# Reading a Nanobody Interface on a Lactobacillaceae DUF2642 Domain

The most distinctive residue at this site is a tryptophan: a broad, flat aromatic side chain on a helix near the end of the target chain. Around it lie a few small and greasy residues on strands, and a scatter of polar side chains that can form hydrogen bonds. The target is a DUF2642 domain-containing protein from Lactobacillaceae, and the sequence shown may be only one domain of it. The binder is a nanobody, a single antibody domain that reaches its target largely through three loops, CDR1 to CDR3.

Every structure and every binding outcome described here was computed, not measured at the bench.

Target sequence: MDMEQLKPIEASILQAYELNCVVQLTLSDGRQPSGLIAAVNDHQLLLNQQAGVVNQVALDDVTAIDFLAQSWWQR

Starting nanobody: QVQLQESGGGLVQAGGSLRLSCKASGISSSSLEVTWYRQAPGKERELVALITARGFINTVDSVKGRFTISRDNVQNTVYLEMNNLKPEDTAVYYCNAISVVEVKNYWGQGTQVTVSS

Computed backbone of the complex, before any changes:
Amino acid sequence: MDMEQLKPIEASILQAYELNCVVQLTLSDGRQPSGLIAAVNDHQLLLNQQAGVVNQVALDDVTAIDFLAQSWWQR
Amino acid sequence: QVQLQESGGGLVQAGGSLRLSCKASGISSSSLEVTWYRQAPGKERELVALITARGFINTVDSVKGRFTISRDNVQNTVYLEMNNLKPEDTAVYYCNAISVVEVKNYWGQGTQVTVSS
Repeated sequence: MDMEQLKPIEASILQAYELNCVVQLTLSDGRQPSGLIAAVNDHQLLLNQQAGVVNQVALDDVTAIDFLAQSWWQR
Repeated sequence: QVQLQESGGGLVQAGGSLRLSCKASGISSSSLEVTWYRQAPGKERELVALITARGFINTVDSVKGRFTISRDNVQNTVYLEMNNLKPEDTAVYYCNAISVVEVKNYWGQGTQVTVSS
């Protein structure tokens, strides 16, 4: 956990990453992708959405984060 | 050049065991989030087990207690140990790797697992 200054949303993103939680993100354009955070740095995260779908998401684009049950991934 | 190569599939009787391997080359397995998927004929590809770069493990309920995912960074390989195999486990098994360094993922070629009754 290597963030010196965290906005509230960034703290939640790091918590989800640190706890290996499946999440649904709400993005500034209204999209709501779901998945597991594979990596995060000061600027962006990688979201594993299953089946080879991986998205790079700028932290500044994330307006909300919801933590989901792990069983959600079992499709 | 990054490559994943699966091995270890085959024909086995119900109740038997197999260990699948997903060997990475061109990148360290320690930097990969690796997921095993399987696809039976006429069905959609489904997640079986996942191991994160940090070592967290997720296993789907239908195989929990029978399948174990693990990583050996010395061999640069991720394994799927499959025990107490059932005919419904018959599928092509694929490994997928997401590099935590790149916005990119890689697929292996798949390995067939056939469980006879």

Residues are numbered sequentially along each chain, so the nanobody numbers may differ from standard antibody schemes. The tryptophan is the target's Trp73. In the starting model, the binder's Leu47 packed against it, while CDR2 reached the target's Tyr17, Glu18, Asn20 and Leu36. CDR3 lay along the strands, near the target's Ala38, Ala39, Leu46, Asn48 and Val54. The starting design was the first parent, and each trial was compared with the parent of the moment.

## Trial 1: serine in place of Ile98

Ile98 sits in CDR3, where it packed against the target's Asn48 and Val54. Serine is smaller and polar. The change brought a large predicted loss, and the parent was kept. The model gave no dependable placement for Ser98, so its contacts cannot be read. Losing greasy surface beside Val54 is a likely reason.

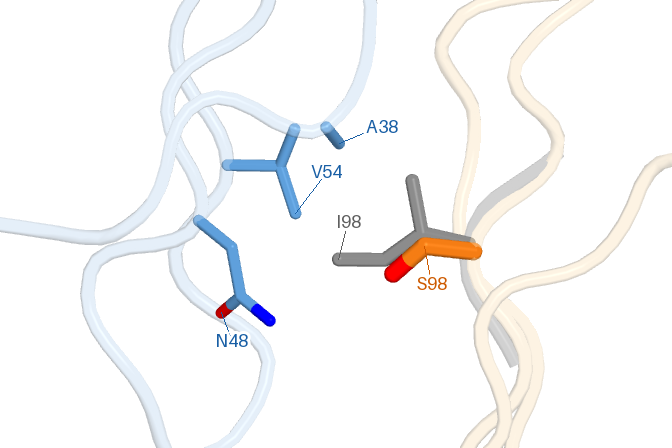
Serine in place of the binder's Ile98, laid onto the earlier design's pose, with the old side chain gray, the new one orange, and the target's Ala38, Asn48 and Val54 blue. These views use one predicted model apiece and draw its polar contacts as dashes; the text counts only contacts that most of the models share.

## Trial 2: arginine in place of Ser99

Next door in CDR3, Ser99 only grazed the target's Leu46. Arginine is long and positively charged. The change was predicted to be strongly deleterious, so the parent stayed. No trustworthy pose emerged. A long, charged side chain may simply be hard to accommodate near a greasy leucine.

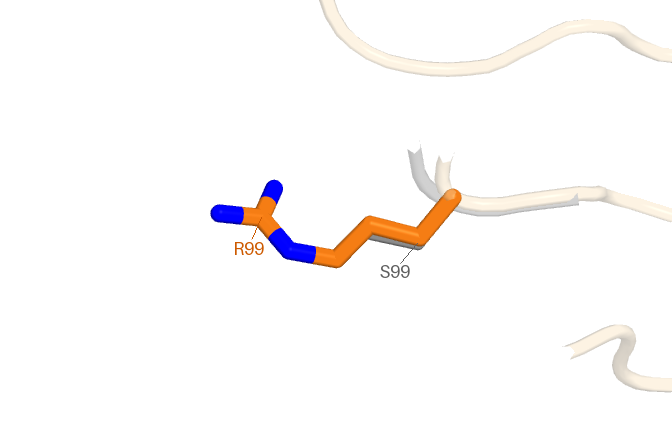
Arginine in place of the binder's Ser99, laid onto the earlier design's pose, with no target residue close enough to be drawn.

## Trial 3: phenylalanine in place of Arg54

Arg54, in CDR2, packed on the target's Tyr17, hydrogen-bonded to that residue's backbone and formed a salt bridge with Glu18. Predicted affinity decreased sharply, and the parent was retained. Phe54 still packed on Tyr17, but the hydrogen bond and salt bridge were gone. Aromatic contact alone probably could not make up for the lost polar contacts.

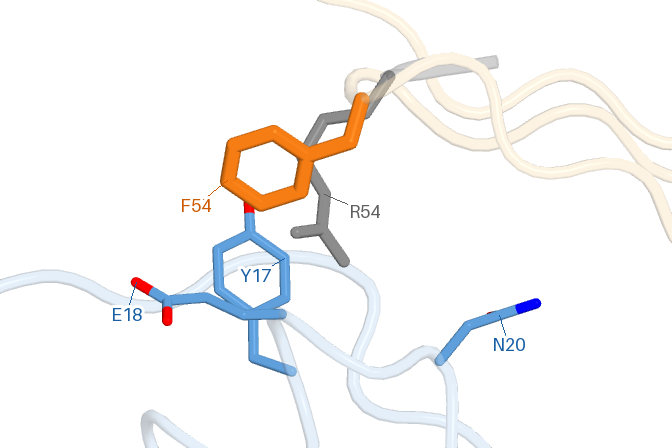
Phenylalanine in place of the binder's Arg54, with the target's Tyr17, Glu18 and Asn20.

## Trial 4: serine in place of Val100

Val100, in CDR3, packed against two small target residues, Ala38 and Ala39. Serine is a little smaller, and polar. It was predicted to destabilize the complex severely, leaving the parent unchanged. The model did not settle on a reliable arrangement for Ser100. A polar group is probably a poor replacement for valine against two alanines.

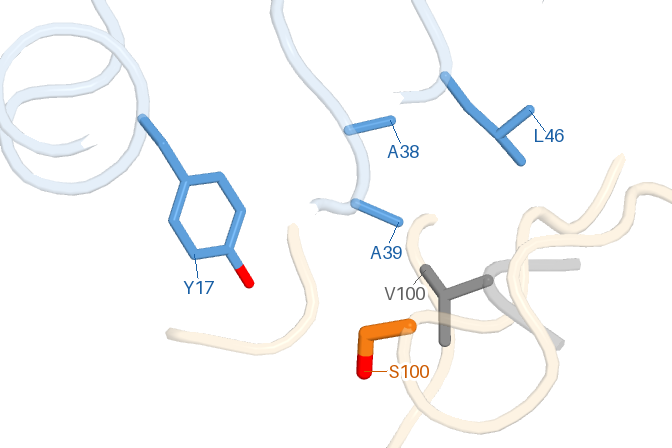
Serine in place of the binder's Val100, with the target's Tyr17, Ala38, Ala39 and Leu46.

## Trial 5: glutamate in place of Leu50

Leu50, in CDR2, packed on the target's Leu36. Glutamate brings a negative charge to that spot. The result was a large predicted loss, and the parent carried on. Glu50 packed on Trp73 instead of Leu36, and the binder's neighboring Asn58 lost its hydrogen bond to the target's Asn20. Placing a charge where a greasy side chain had met a leucine likely carried a cost.

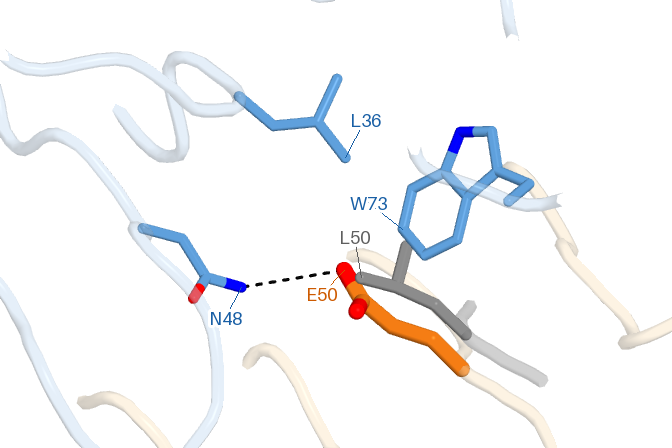
Glutamate in place of the binder's Leu50, with the target's Leu36, Asn48 and Trp73.

## Trial 6: tryptophan in place of Arg54

This trial returned to Arg54 and its contacts with the target's Tyr17 and Glu18, this time with the largest aromatic side chain. The change was predicted to be highly deleterious; the parent did not move. No firm pose was found for Trp54. As with phenylalanine, the substitute has no positive charge and cannot replace arginine's polar contacts in full.

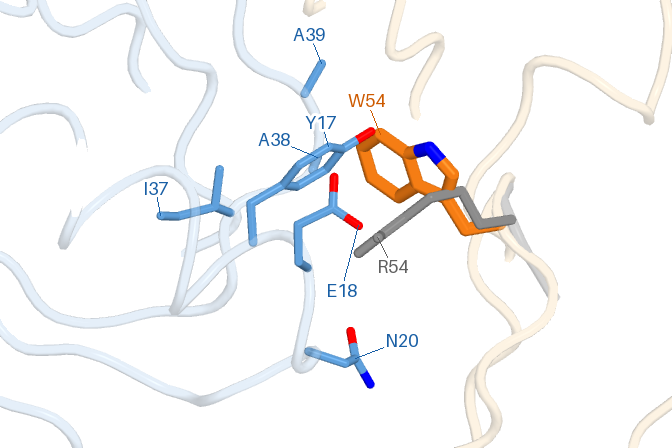
Tryptophan in place of the binder's Arg54, laid onto the earlier design's pose, with the target's Tyr17, Glu18, Asn20, Ile37, Ala38 and Ala39.

## Trial 7: aspartate in place of Thr59

Thr59, near the end of CDR2, made only slight contact with the target's Gln74. Aspartate adds a negative charge. The change was predicted to be roughly neutral, which was not enough to replace the parent. Asp59 held no lasting contact with the target. Elsewhere, the binder's Asp61 gained a hydrogen bond to Gln74, while Arg54 lost its salt bridge with Glu18. The gain and the loss may have offset each other.

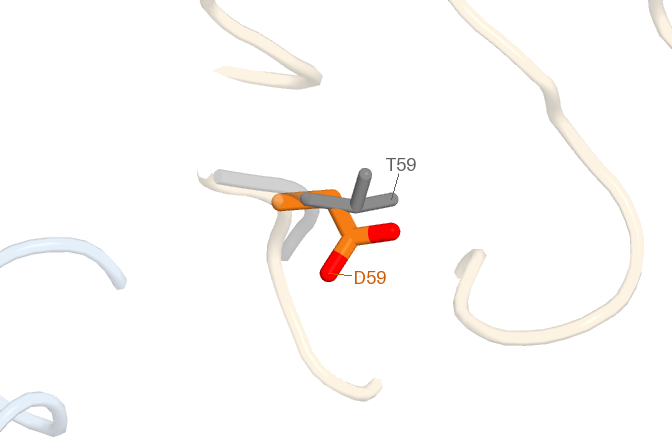
Aspartate in place of the binder's Thr59, with no target residue close enough to be drawn.

## Trial 8: aspartate in place of Glu33

Glu33, in CDR1, packed on the target's Ala38 and hydrogen-bonded to Asn48. Aspartate keeps the negative charge on a shorter side chain. Even so, predicted affinity decreased greatly, and the parent remained. The position of Asp33 could not be modelled with confidence. The shorter side chain may not reach Asn48 as well.

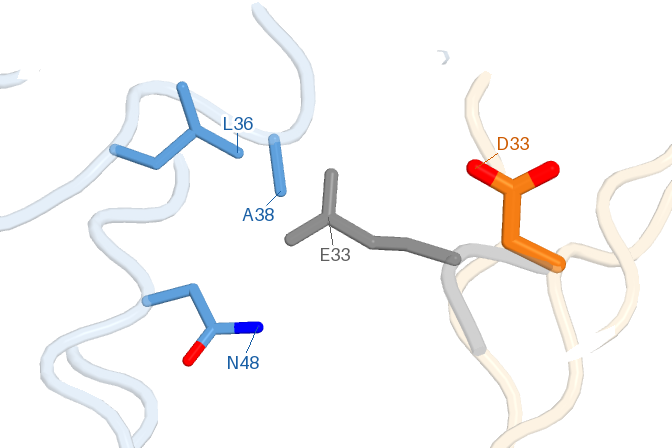
Aspartate in place of the binder's Glu33, with the target's Leu36, Ala38 and Asn48.

## Trial 9: methionine in place of Glu33

The same CDR1 position, with its contacts to the target's Ala38 and Asn48, was tested with a side chain that keeps much of glutamate's length but not its charge. A severe predicted loss followed, and the parent was kept. Again the pose was too uncertain to interpret. Methionine could still offer greasy contact to Ala38, but it is poorly suited to replace the hydrogen bond to Asn48.

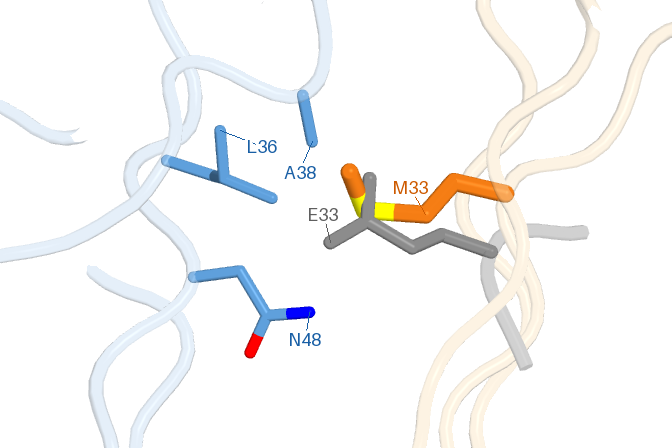
Methionine in place of the binder's Glu33, with the target's Leu36, Ala38 and Asn48.

## Trial 10: methionine in place of Asn96

Asn96 lies at the start of CDR3 and had only a marginal contact with the target's Gly52. Methionine is longer and greasy. The change was predicted to destabilize the complex strongly, so the parent stood. Met96 had no dependable pose, and the slight contact made by Asn96 does not explain so large an effect.

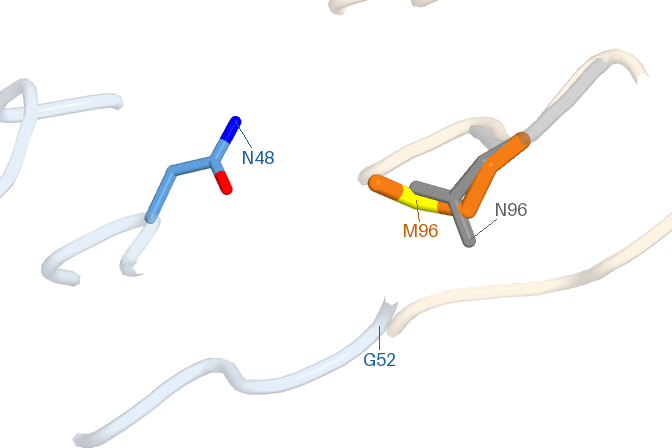
Methionine in place of the binder's Asn96, laid onto the earlier design's pose, with the target's Asn48 and Gly52.

## Trial 11: tyrosine in place of Ile98

Ile98, packed on the target's Asn48 and Val54, was tested again, now with a larger, aromatic side chain. The outcome was another large predicted loss, with no change of parent. Tyr98 could not be placed reliably. The space that suits isoleucine may be too tight for a bulky ring.

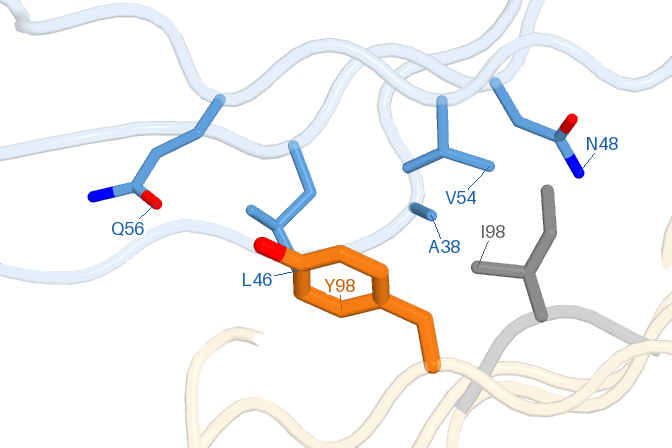
Tyrosine in place of the binder's Ile98, with the target's Ala38, Leu46, Asn48, Val54 and Gln56.

## Trial 12: glutamine in place of Asn58

Asn58, in CDR2, hydrogen-bonded to the target's Asn20 and Gln70. Glutamine has the same amide group on a side chain one carbon longer. This change was predicted to be beneficial, a plain gain, and the design carrying Gln58 became the new parent. Gln58 gave up both hydrogen bonds and packed on Trp73. The binder's Leu50 also came to pack on Trp73, and Arg54 gained a hydrogen bond to Asn20. Fuller cover of the large aromatic surface is a likely reason.

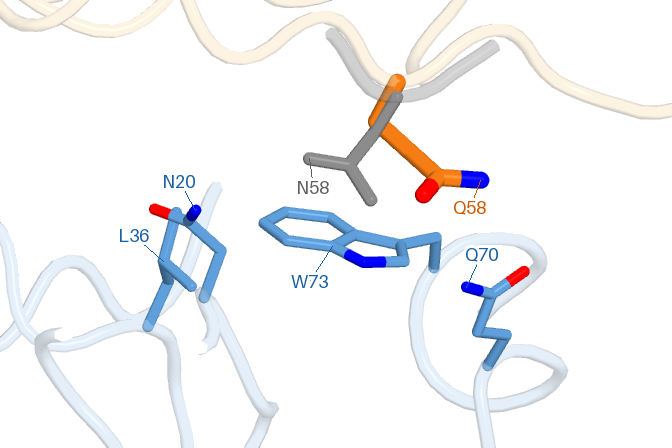
Glutamine in place of the binder's Asn58, with the target's Asn20, Leu36, Gln70 and Trp73.

## Trial 13: aspartate in place of Asn105

Asn105, in CDR3, packed on the target's Gly52 and Val54, and its side chain hydrogen-bonded to the backbone of Gly52. Aspartate is almost the same size but negatively charged. Predicted affinity decreased steeply, and the parent with Gln58 was retained. The whole pose shifted: Asp105 kept only Val54, and the binder's Tyr37 exchanged its hydrogen bond to the backbone of Ala51 for one to Asn48. The added charge probably suits the Gly52 contact poorly.

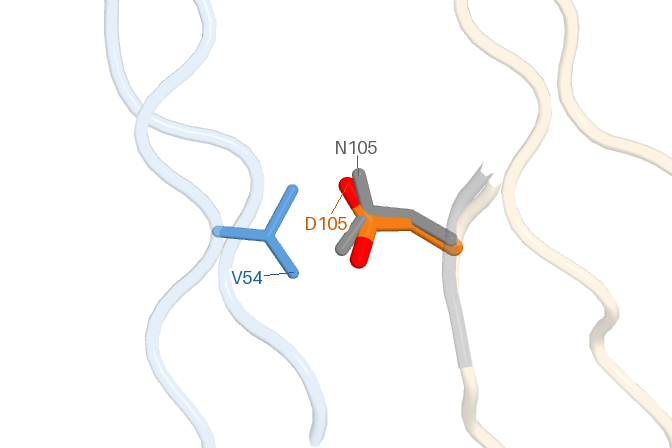
Aspartate in place of the binder's Asn105, with the old binder laid onto the new pose, and the target's Val54.

## Trial 14: alanine in place of Val103

Val103, in CDR3, packed on the target's Leu46 and Gln56. Alanine is smaller but still greasy. The change was predicted to stabilize the complex, again by a plain margin, and the design with both Gln58 and Ala103 became the parent. Ala103 packed on the same two residues, so the contacts do not account for the gain. Relief of slight crowding is possible.

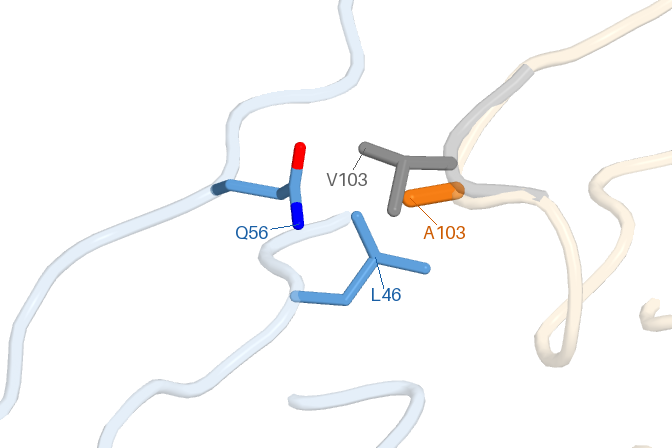
Alanine in place of the binder's Val103, with the target's Leu46 and Gln56.

## Trial 15: asparagine in place of Glu33

Glu33 still packed on the target's Ala38 and hydrogen-bonded to Asn48. Asparagine is both shorter and uncharged. It was predicted to be severely deleterious, and the parent stayed in place. No clear pose was available for Asn33. Its polar amide was evidently not an adequate stand-in in the model, perhaps because it lacks glutamate's length and charge.

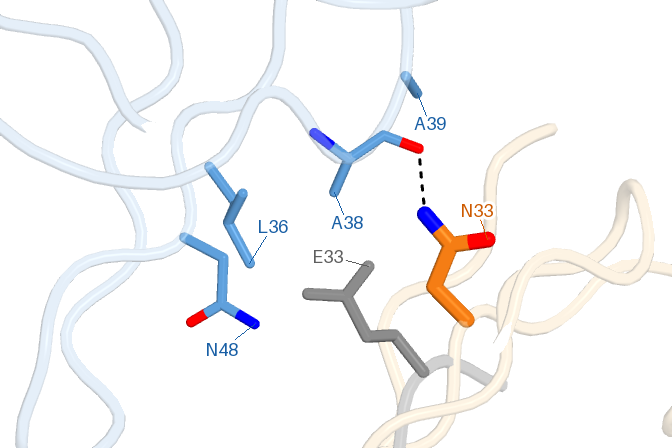
Asparagine in place of the binder's Glu33, with the target's Leu36, Ala38, Ala39 and Asn48.

## Trial 16: tyrosine in place of Leu50

In this parent, Leu50 packed on both Leu36 and Trp73 of the target. Tyrosine is larger and carries a hydroxyl group. A large predicted loss resulted, and the parent was kept. Tyr50 still packed on Leu36 and gained a hydrogen bond to Asn20, but it left Trp73. The binder's Glu33 lost its packing on Ala38, and Arg54 its hydrogen bond to Asn20. The extra bulk may have disturbed these neighbors.

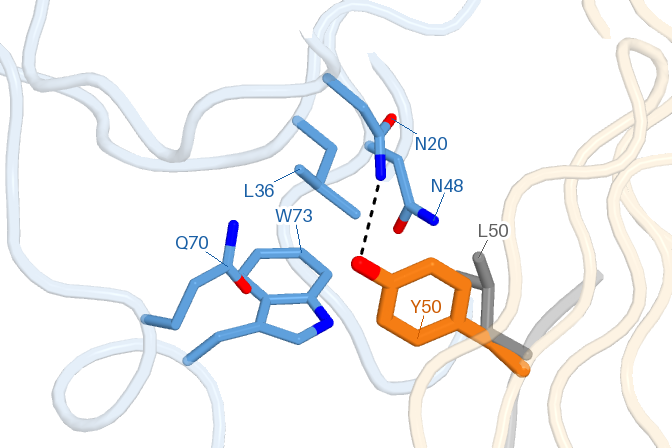
Tyrosine in place of the binder's Leu50, with the target's Asn20, Leu36, Asn48, Gln70 and Trp73.

## Trial 17: serine in place of Thr52

Thr52, in CDR2, lightly brushed the target's Asn20 and Leu36. Serine keeps the hydroxyl but drops a methyl group. The change gave a plain predicted loss, so the parent continued. Ser52 had no steady contact with the target. Leu50 and Gln58 both lost their packing on Trp73, and Arg54 its hydrogen bond to Asn20. The missing methyl may have left CDR2 less well supported.

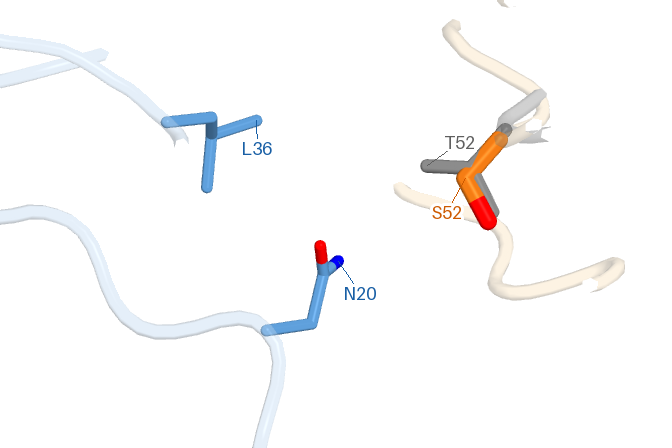
Serine in place of the binder's Thr52, with the target's Asn20 and Leu36.

## Trial 18: tyrosine in place of Phe56

Phe56, in CDR2, packed on the target's Asn20. Tyrosine keeps the ring and adds a hydroxyl. Predicted affinity was about the same, and the parent was not replaced. Tyr56 kept the packing and gained a hydrogen bond to Gln70. That bond may have cost about as much as it gave, since polar groups must shed water to form it.

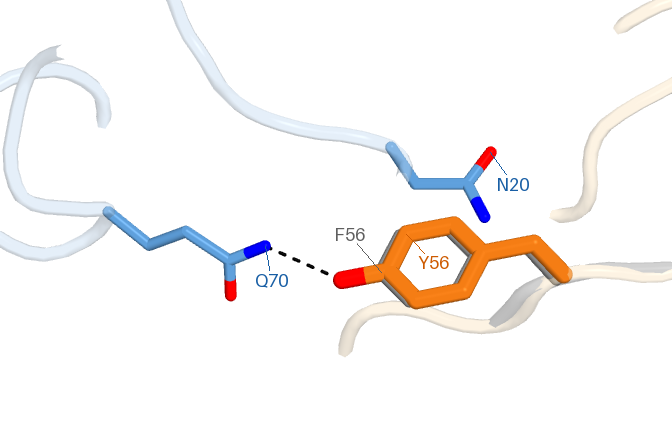
Tyrosine in place of the binder's Phe56, with the target's Asn20 and Gln70.

## Trial 19: tyrosine in place of Ser99

Ser99, in CDR3, still had only a faint contact with the target's Leu46. Tyrosine is far larger. The change was predicted to be deleterious, a plain loss, and the parent was unchanged. Tyr99 touched Leu46 no more firmly than serine had. Meanwhile Val100 lost its packing on Ala39, Ala103 on Leu46, and Arg54 its hydrogen bond to Asn20. Bulk at this position probably disturbs the rest of the loop.

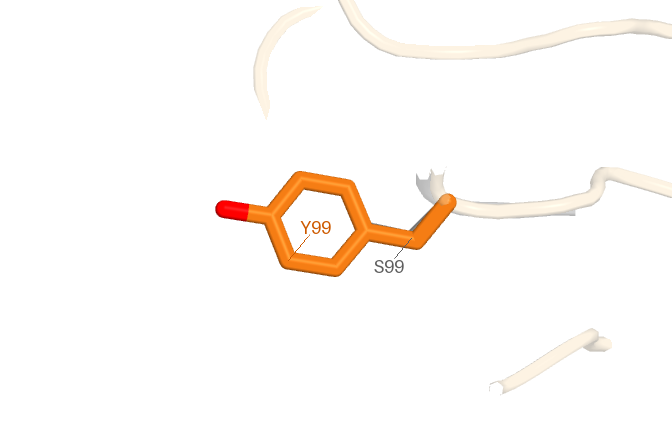
Tyrosine in place of the binder's Ser99, with no target residue close enough to be drawn.

## The final design

The best design was the starting nanobody with glutamine in place of Asn58 and alanine in place of Val103. Together, the two changes gave a large predicted gain over the start.

Final nanobody: QVQLQESGGGLVQAGGSLRLSCKASGISSSSLEVTWYRQAPGKERELVALITARGFIQTVDSVKGRFTISRDNVQNTVYLEMNNLKPEDTAVYYCNAISVVEAKNYWGQGTQVTVSS

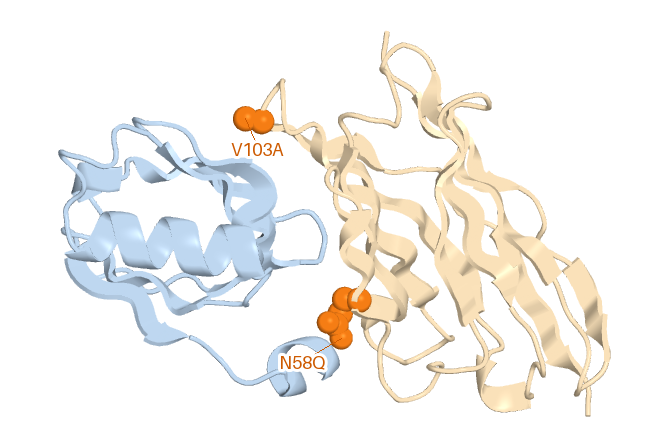
The whole final complex, with the target pale blue, the binder pale orange, and the side chains that differ from the start shown as orange spheres.

## What this target wants from a binder

Around the target's Trp73, the predictions favor broad cover from CDR2: a leucine at position 50 and a glutamine at 58. Glutamate or tyrosine at 50 is best avoided. Threonine at 52 is worth keeping, although its own contacts are slight.

Beside Tyr17 and Glu18, they favor arginine at 54, which combines packing with polar contacts; aromatic replacements fared badly. The salt bridge may not be essential by itself, since it vanished in the roughly neutral Thr59 trial. At 56, either phenylalanine or tyrosine appears acceptable.

Near Ala38 and Asn48, they favor glutamate at 33, with both its length and its charge. Shorter or uncharged substitutes were all predicted to be much worse.

Along the strands, CDR3 needs side chains of limited size: isoleucine at 98, valine at 100 and small, greasy alanine at 103. Serine at 98 or 100 and a bulky ring at 98 are best avoided. Position 99 favors small serine over arginine or tyrosine. Asparagine is preferred at 105, where it meets Gly52, and also at 96, though the contacts leave the reason at 96 unclear.